# A nanobody at the surface of the chaperone Skp

The target is Skp, a periplasmic chaperone for outer membrane proteins, from an unclassified Hydrogenobaculum.

Target sequence: MKNLKKMLKASALAVGLLSVLSASSYAGGFACVDTQEVMQKSTFAESLGKSLNDKVSEIRQKLKSYETELQNLQKEIESKAISKQAKKQKIKEYEDLRLKALEYQQDAQKELQAMQEKAGKEFTEALKNAVTSYAKSHNLEGVFDCNQMLYTGNLDITPSIIKTIDSAHK

Starting nanobody, numbered sequentially along the chain: QVQLQESGGGLVQAGGSLRLSCAASGSTFGINAMGWYRQAPGKQRELVAVISGRTTKYADSVKGRFTISRDNAKNTVYLQMDSLRPEDTAVYYCNAKDLYVGDLEYWGQGTQVTVSS

Structure prediction before any mutation:
Amino acid sequence: MKNLKKMLKASALAVGLLSVLSASSYAGGFACVDTQEVMQKSTFAESLGKSLNDKVSEIRQKLKSYETELQNLQKEIESKAISKQAKKQKIKEYEDLRLKALEYQQDAQKELQAMQEKAGKEFTEALKNAVTSYAKSHNLEGVFDCNQMLYTGNLDITPSIIKTIDSAHK
Amino acid sequence: QVQLQESGGGLVQAGGSLRLSCAASGSTFGINAMGWYRQAPGKQRELVAVISGRTTKYADSVKGRFTISRDNAKNTVYLQMDSLRPEDTAVYYCNAKDLYVGDLEYWGQGTQVTVSS
Repeated sequence: MKNLKKMLKASALAVGLLSVLSASSYAGGFACVDTQEVMQKSTFAESLGKSLNDKVSEIRQKLKSYETELQNLQKEIESKAISKQAKKQKIKEYEDLRLKALEYQQDAQKELQAMQEKAGKEFTEALKNAVTSYAKSHNLEGVFDCNQMLYTGNLDITPSIIKTIDSAHK
Repeated sequence: QVQLQESGGGLVQAGGSLRLSCAASGSTFGINAMGWYRQAPGKQRELVAVISGRTTKYADSVKGRFTISRDNAKNTVYLQMDSLRPEDTAVYYCNAKDLYVGDLEYWGQGTQVTVSS
């Protein structure tokens, strides 16, 4: 009975050593990244989004300023206390301001579109670089979007990719 | 500027199925939630399904019959519509919402779904 227990303990030690060697045999494989989650949680992505949001807020405030001034001019034009000469002057001011507001809106739309395109290129490049760097350093054969997998298990590297992006873009 | 292109609408008998697709193109950075709304004649536009990341939400009237899914690489959202009923007849609109810019959203032109009894 004592010799059998010693043999069982020796077998357990041999299995333990094989377990350590087996851990290194999983080099290579696949992972997934949820690109929407990277966009939602990356501080780099947030900084790109903030620049766009600030620009939209500026545009909205300027357009509201034009709208208010046009409304005020319209009320003055409709006033019974205004002379024909003053009314003609106010109509011209209204028309000139309306054209200026339209030009601003067109220019602002073009500028916003260019900013959106640039932000998209910067985010896509940052994501591609982080995924490629992570895949090479972990000997991965490929990286999928997580939404293409029925089950991700331990293959989801989204948090690591967010950290990589944000560390690279402080 | 984001353009949404719907496809997959049509005429189908009750109990049948349709699959709607909506591809987003253009400057899609910041697009977060995508989904489907519908408007029947004389009714207000109503939410059908929305997906944001891996989270989905459905109108009570379509739960268990409709499935929303998204392919992030293609910026495309799908609506699998099973067990269709005549009351599902509507114009279906794709919608996309910006994560960062409040109140910024985009709409498709809509696709007609007609369910005959």

Every structure and outcome here is a computed prediction, and none comes from an experiment.

## 1. Position 98

With Asp98→Ile in the binder's CDR3, the modelled interface deteriorates sharply. The aspartate makes no lasting contact with Skp, yet the mutant cannot be placed reliably. Perhaps a branched, nonpolar side chain here disturbs the loop's shape. The starting design stays.

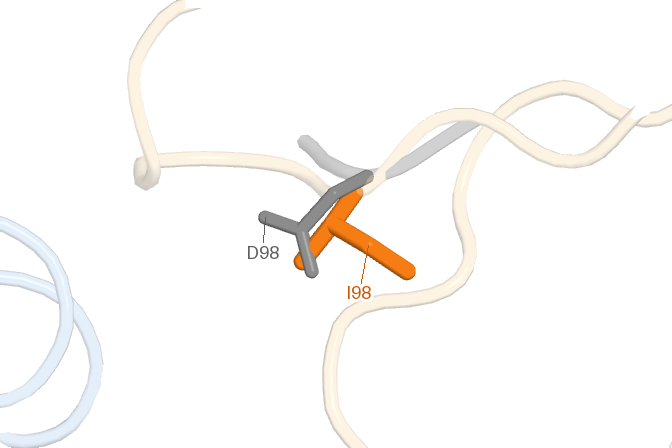
Asp98→Ile, with the old side chain gray and the new one orange; target residues are blue in close-ups, but none is near enough to appear here. Here and below, any dashes link polar atoms that lie close in one sampled model; the text goes by what most predictions agree on, which may be fewer bonds.

## 2. Positions 99, 100, 102 and 103

Leu99→Gln, Tyr100→Phe, Gly102→Asp and Asp103→Gly together improve the modelled interface. Gln99 trades contact with Skp's Met39 for a hydrogen bond to the backbone of its Gln40. Phe100 lacks the tyrosine's hydrogen bond but still covers target Met39, Ala45, Glu46 and Gly49. The backbone at 102, already bonded to target Arg60, now also bonds to target Asn53, while position 103 loses a faint contact. The credit cannot be divided, and all four replacements carry forward.

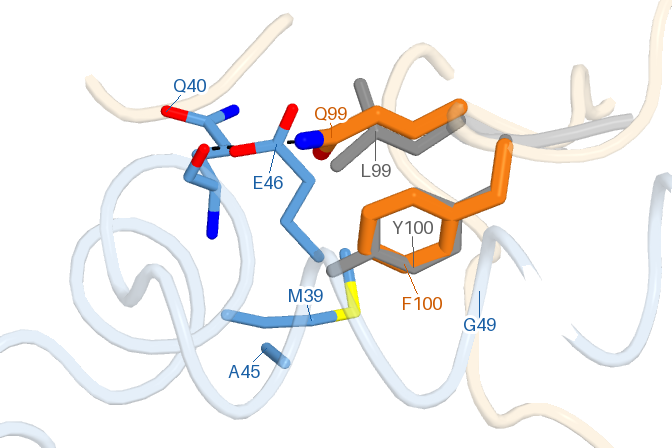
Tyr100→Phe and Leu99→Gln beside target Met39, Gln40, Ala45, Glu46 and Gly49.

## 3. Position 30

The modelled interface deteriorates with Gly30→Ser in CDR1. Either residue only grazes Skp's Met39, but the neighbours shift. New backbone bonds reach target Gln36, while binder Phe29 leaves target Met39 and Ala45 and binder Gln99 loses its hydrogen bond. Glycine may permit a loop conformation that serine strains, and it is retained.

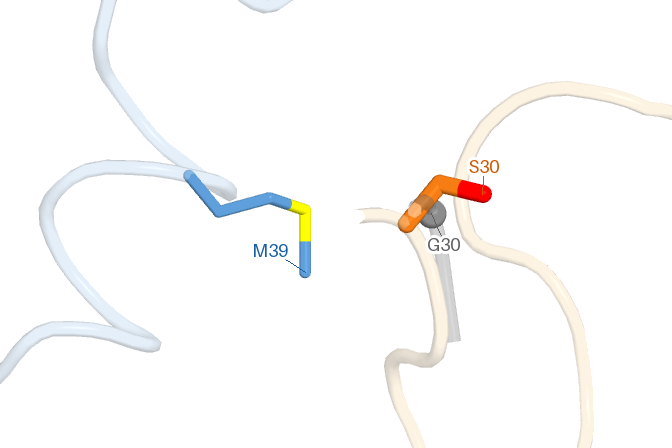
Gly30→Ser beside target Met39.

## 4. Positions 52, 101 and 102

Combining Ser52→Gly, Val101→Asn and Asp102→Asn makes the modelled interface deteriorate severely. No dependable binding arrangement emerges. Val101 normally rests against Skp's Leu52, Asn53 and Val56, a largely nonpolar patch that probably suits asparagine poorly, although the other replacements may contribute. The best design so far stands.

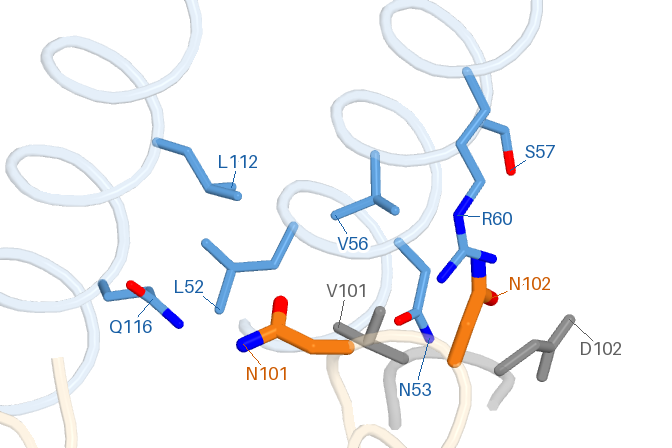
Val101→Asn and Asp102→Asn near target Leu52, Asn53, Val56 and Arg60.

## 5. Positions 29, 99, 100 and 102

This mutant carries Phe29→Tyr, Gln99→Thr, Phe100→Gln and Asp102→Gln, and its modelled interface deteriorates greatly. Its position on Skp is uncertain. Phe29 had nestled among target residues including Leu48, Leu52, Ala119 and Phe123, where a hydroxyl could be costly to bury. Glutamine at 100 also removes a broad aromatic surface. None of the replacements is kept.

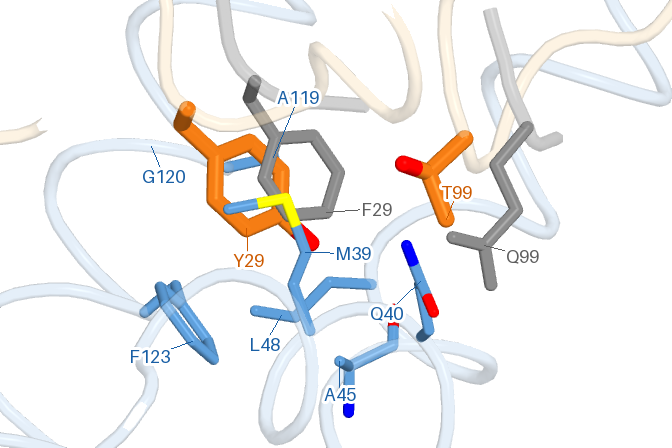
Phe29→Tyr and Gln99→Thr near target Met39, Gln40, Leu48, Ala119 and Phe123.

## 6. Positions 30, 31, 100 and 102

A large deterioration of the modelled interface follows Gly30→Ala, Ile31→Val, Phe100→Tyr and Asp102→Glu. Ala30 and Val31 preserve the old contacts, and Tyr100 adds hydrogen bonds to the backbone of Skp's Met39 and Ala45. However, position 102 lets go of target Asn53, binder Phe29 of target Met39, and framework Arg70 and Asn72 of target Asn147. Added hydrogen bonds do not guarantee a better fit, and the mutant is dropped.

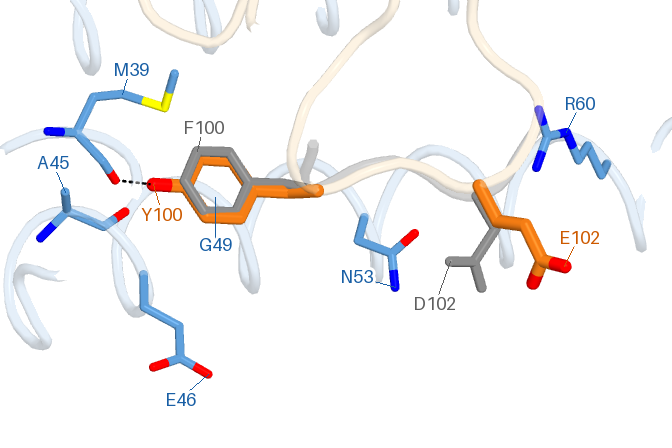
Phe100→Tyr and Asp102→Glu with target Met39, Ala45, Asn53 and Arg60.

## 7. Positions 32, 52, 54 and 101

Under Asn32→Asp, Ser52→Phe, Arg54→Lys and Val101→Asp, the modelled interface deteriorates drastically. The mutant has no well-defined placement. The replacements alter both Asn32, which bonds to Skp's Gln40, and Arg54, which forms salt bridges with its Asp34, Glu37 and Asp156. They also put a charge where valine met target Leu52 and Val56, a plausible liability. Nothing carries forward.

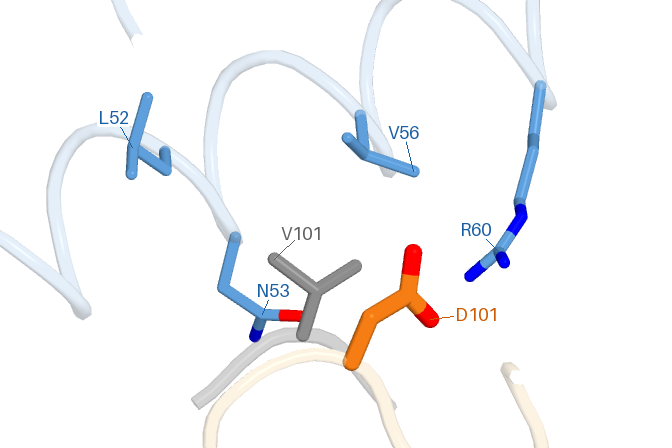
Val101→Asp, with the mutant laid onto the earlier design's pose, near target Leu52, Asn53, Val56 and Arg60.

## 8. Positions 32, 98 and 104

With Asn32→Gly, Asp98→Asn and Leu104→Met, the modelled interface improves. Gly32 gives up the hydrogen bond to Skp's Gln40. Asn98 brushes target Gln116, and Met104 extends its light contact from that residue to target Val56, Arg60 and Leu112. Binder Ser27 gains a backbone bond to target Gln116, while binder Phe29 leaves target Met39 and Ala45. These mixed changes offer no clear explanation. The mutant becomes the best design so far.

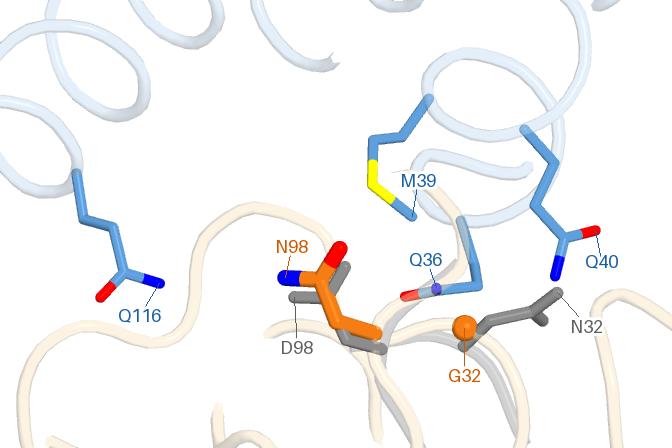
Asn32→Gly and Asp98→Asn near target Gln36, Met39, Gln40 and Gln116.

## 9. Position 54

Arg54→Asp, alone in CDR2, causes the modelled interface to deteriorate. The salt bridges to Skp's Asp34, Glu37 and Asp156 vanish, and the aspartate finds no stable partner. Binder Ser27 and Ser52 also lose hydrogen bonds. A short, negative side chain is presumably ill matched to this acidic cluster, so arginine stays.

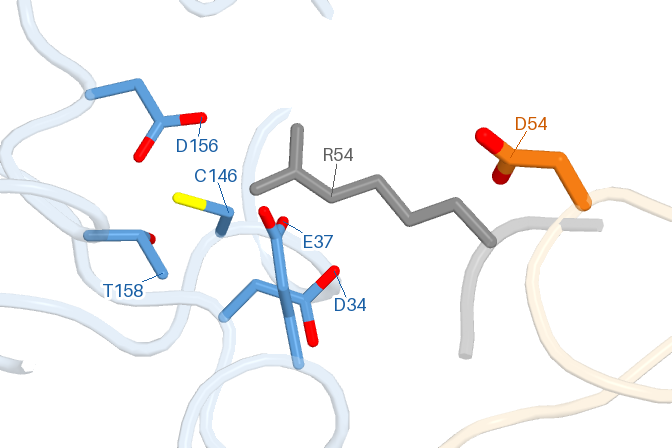
Arg54→Asp facing target Asp34, Glu37 and Asp156.

## 10. Positions 52, 54 and 101

The modelled interface deteriorates steeply with Ser52→Gly, Arg54→Ile and Val101→Thr. Gly52 cannot make the serine's hydrogen bond to Skp's Gln40, Ile54 forfeits the salt bridges, and binder Asn72 separates from target Asp145. Thr101, shaped like valine, keeps the same neighbours. The lost polar contacts are a likely cause, and the mutant is set aside.

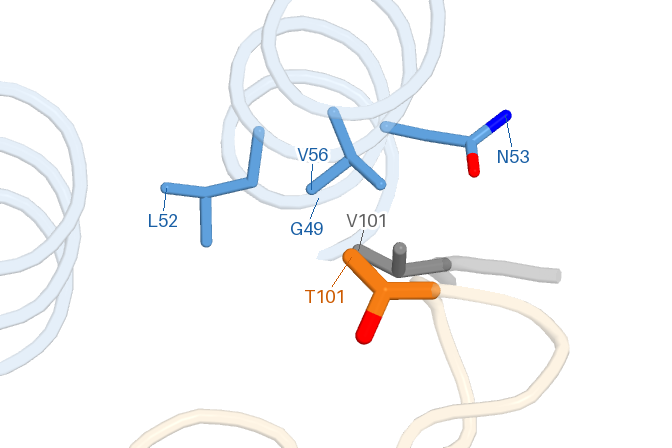
Val101→Thr against target Leu52, Asn53 and Val56.

## 11. Positions 30, 31 and 32

Gly30→Ser, Ile31→Val and Gly32→Arg bring a major deterioration of the modelled interface. No trustworthy complex is predicted. This stretch of CDR1 had run close to Skp's Gln36, Met39 and Gln40, where a long arginine may not fit, and serine at 30 was already unfavorable alone. The loop stays as it was.

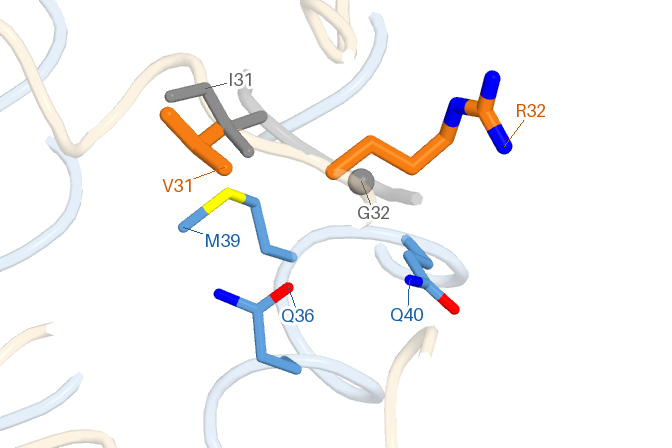
Gly32→Arg and Ile31→Val near target Gln36, Met39 and Gln40.

## 12. Positions 27, 100, 101 and 106

When Ser27→Asn, Phe100→Leu, Val101→Ile and Tyr106→Phe are combined, the modelled interface deteriorates. Leu100 gains a backbone bond to Skp's Asn53, but of the ring's partners it keeps only Met39. Ile101 exchanges target Asn53 and Val56 for Gln116. Asn27 bonds to target Gln113 instead of Gln116, and Phe106 loses a marginal contact. Shape seems to matter even among nonpolar residues, and the replacements are discarded.

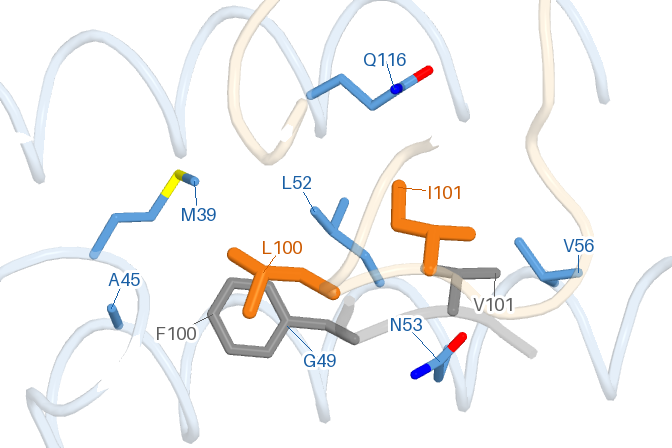
Phe100→Leu and Val101→Ile near target Met39, Ala45, Leu52, Asn53, Val56 and Gln116.

## 13. Positions 29, 99, 100 and 102

For Phe29→Ile, Gln99→His, Phe100→Leu and Asp102→His, the modelled interface deteriorates heavily. Ile29 no longer reaches Skp's Leu48, Leu52 or Ala119, and Leu100 misses its Glu46 and Gly49. His99 preserves the glutamine's contacts, whereas His102 loses the backbone bond to target Arg60. The smaller side chains probably fill the space left by the rings poorly. The best design so far is unchanged.

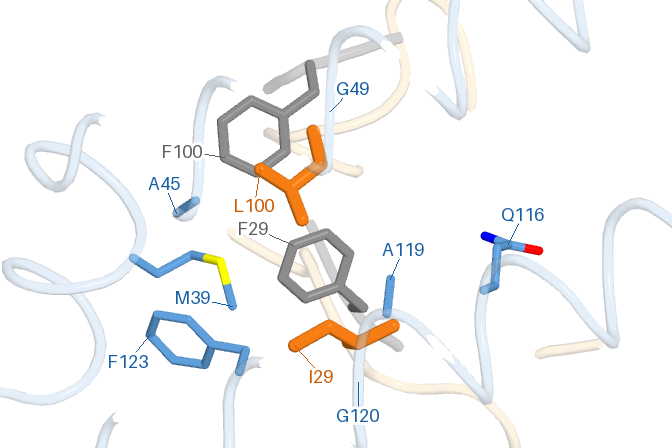
Phe29→Ile and Phe100→Leu near target Met39, Ala45, Gln116, Gly120 and Phe123.

## 14. Positions 32, 52, 54 and 106

Gly32→Ala, Ser52→Trp, Arg54→Lys and Tyr106→Trp make the modelled interface deteriorate. Ala32 and Trp106 keep the same light contacts, but Trp52 loses the hydrogen bond to Skp's Gln40, and binder Asn72 leaves target Asp145. Lys54, though positive, only skims the acidic cluster, suggesting that arginine's broad guanidinium group matters as well as its charge. This mutant is not adopted.

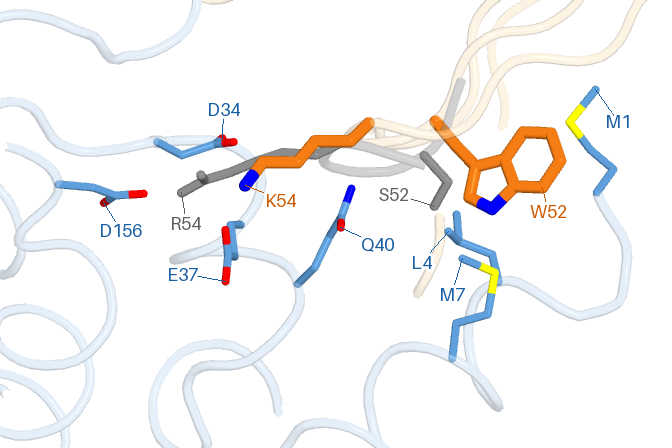
Arg54→Lys and Ser52→Trp near target Asp34, Glu37, Gln40 and Asp156.

## 15. Position 99

The modelled interface improves with Gln99→His by itself. Histidine keeps the hydrogen bond to the backbone of Skp's Gln40 and also lies against its Met39. Binder Ser27 and Asp102 lose backbone bonds to target Gln116 and Asn53, respectively, but a ring that both packs and bonds apparently outweighs that. The replacement, earlier masked by its companions, carries forward.

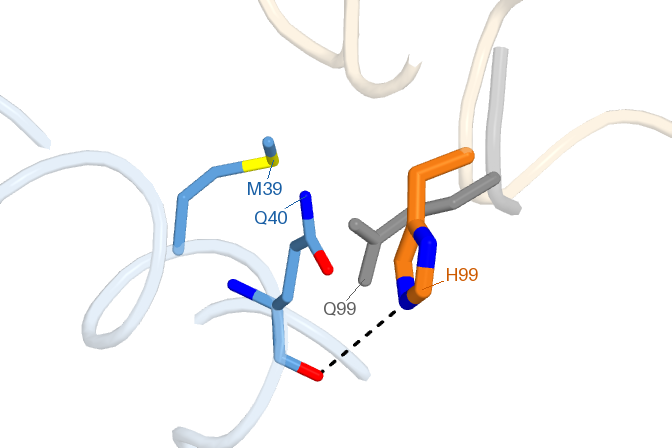
Gln99→His beside target Met39 and Gln40.

## 16. Positions 29, 30, 102 and 106

With Phe29→Pro, Gly30→Ser, Asp102→Tyr and Tyr106→Arg, the modelled interface deteriorates profoundly. The nanobody cannot be positioned with any certainty. Proline removes the aromatic ring from Skp's hydrophobic pocket and, together with the loss of glycine, probably restricts CDR1, though no replacement is isolated here. The mutant is rejected.

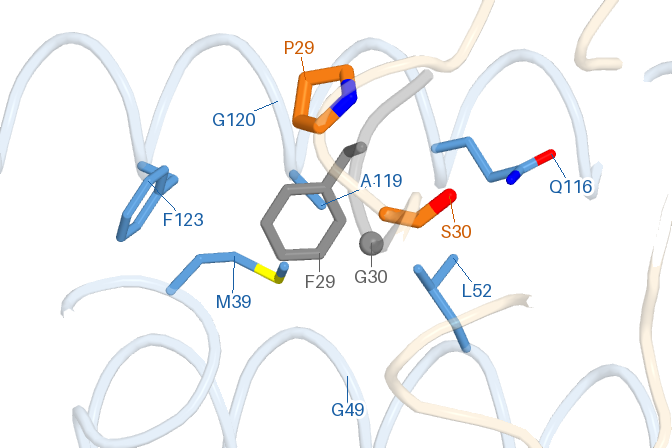
Phe29→Pro and Gly30→Ser, with the mutant laid onto the earlier design's pose, near target Met39, Leu52, Ala119 and Phe123.

## What the predictions favor on Skp

The best design overall is mutant 15, whose modelled interface is confident and greatly improved over the start. It carries Asn32→Gly, Asp98→Asn, Leu99→His, Tyr100→Phe, Gly102→Asp, Asp103→Gly and Leu104→Met.

Final sequence: QVQLQESGGGLVQAGGSLRLSCAASGSTFGIGAMGWYRQAPGKQRELVAVISGRTTKYADSVKGRFTISRDNAKNTVYLQMDSLRPEDTAVYYCNAKNHFVDGMEYWGQGTQVTVSS

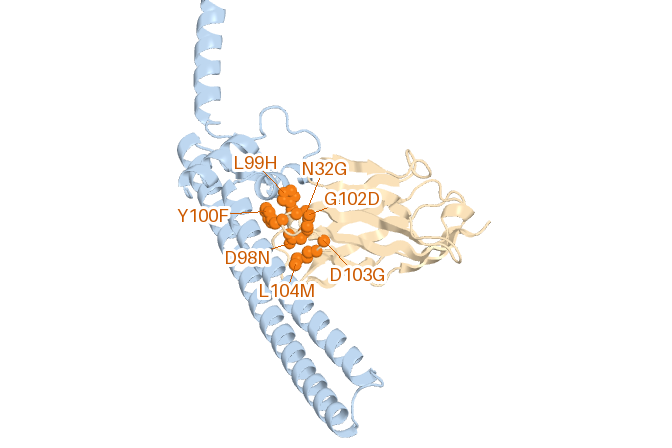
The whole final complex, with the target pale blue, the binder pale orange and side chains that differ from the start as orange spheres.

The predictions favor a nonpolar core on Skp's helices: binder Phe29 among target Leu48, Leu52, Ala119, Gly120 and Phe123, binder Phe100 over target Met39, Ala45, Glu46 and Gly49, and compact Val101 against target Leu52 and Val56. These preferences are inferred from mutants with several replacements.

Single replacements support arginine at 54 facing Skp's acidic cluster, histidine at 99 beside its Met39 and Gln40, and glycine at 30. Around the core, binder Ser52 bonds to target Gln40, framework Arg70 and Asn72 hold the region of target Asp145 and Asn147, and the backbones of binder Ile31 and Asp102 bond to target Gln36 and Arg60, respectively.

The predictions argue against a negative charge at binder position 54 and isoleucine at 98. More tentatively, they disfavor bulk at 32 or 52, polar side chains at 101, and giving up either phenylalanine.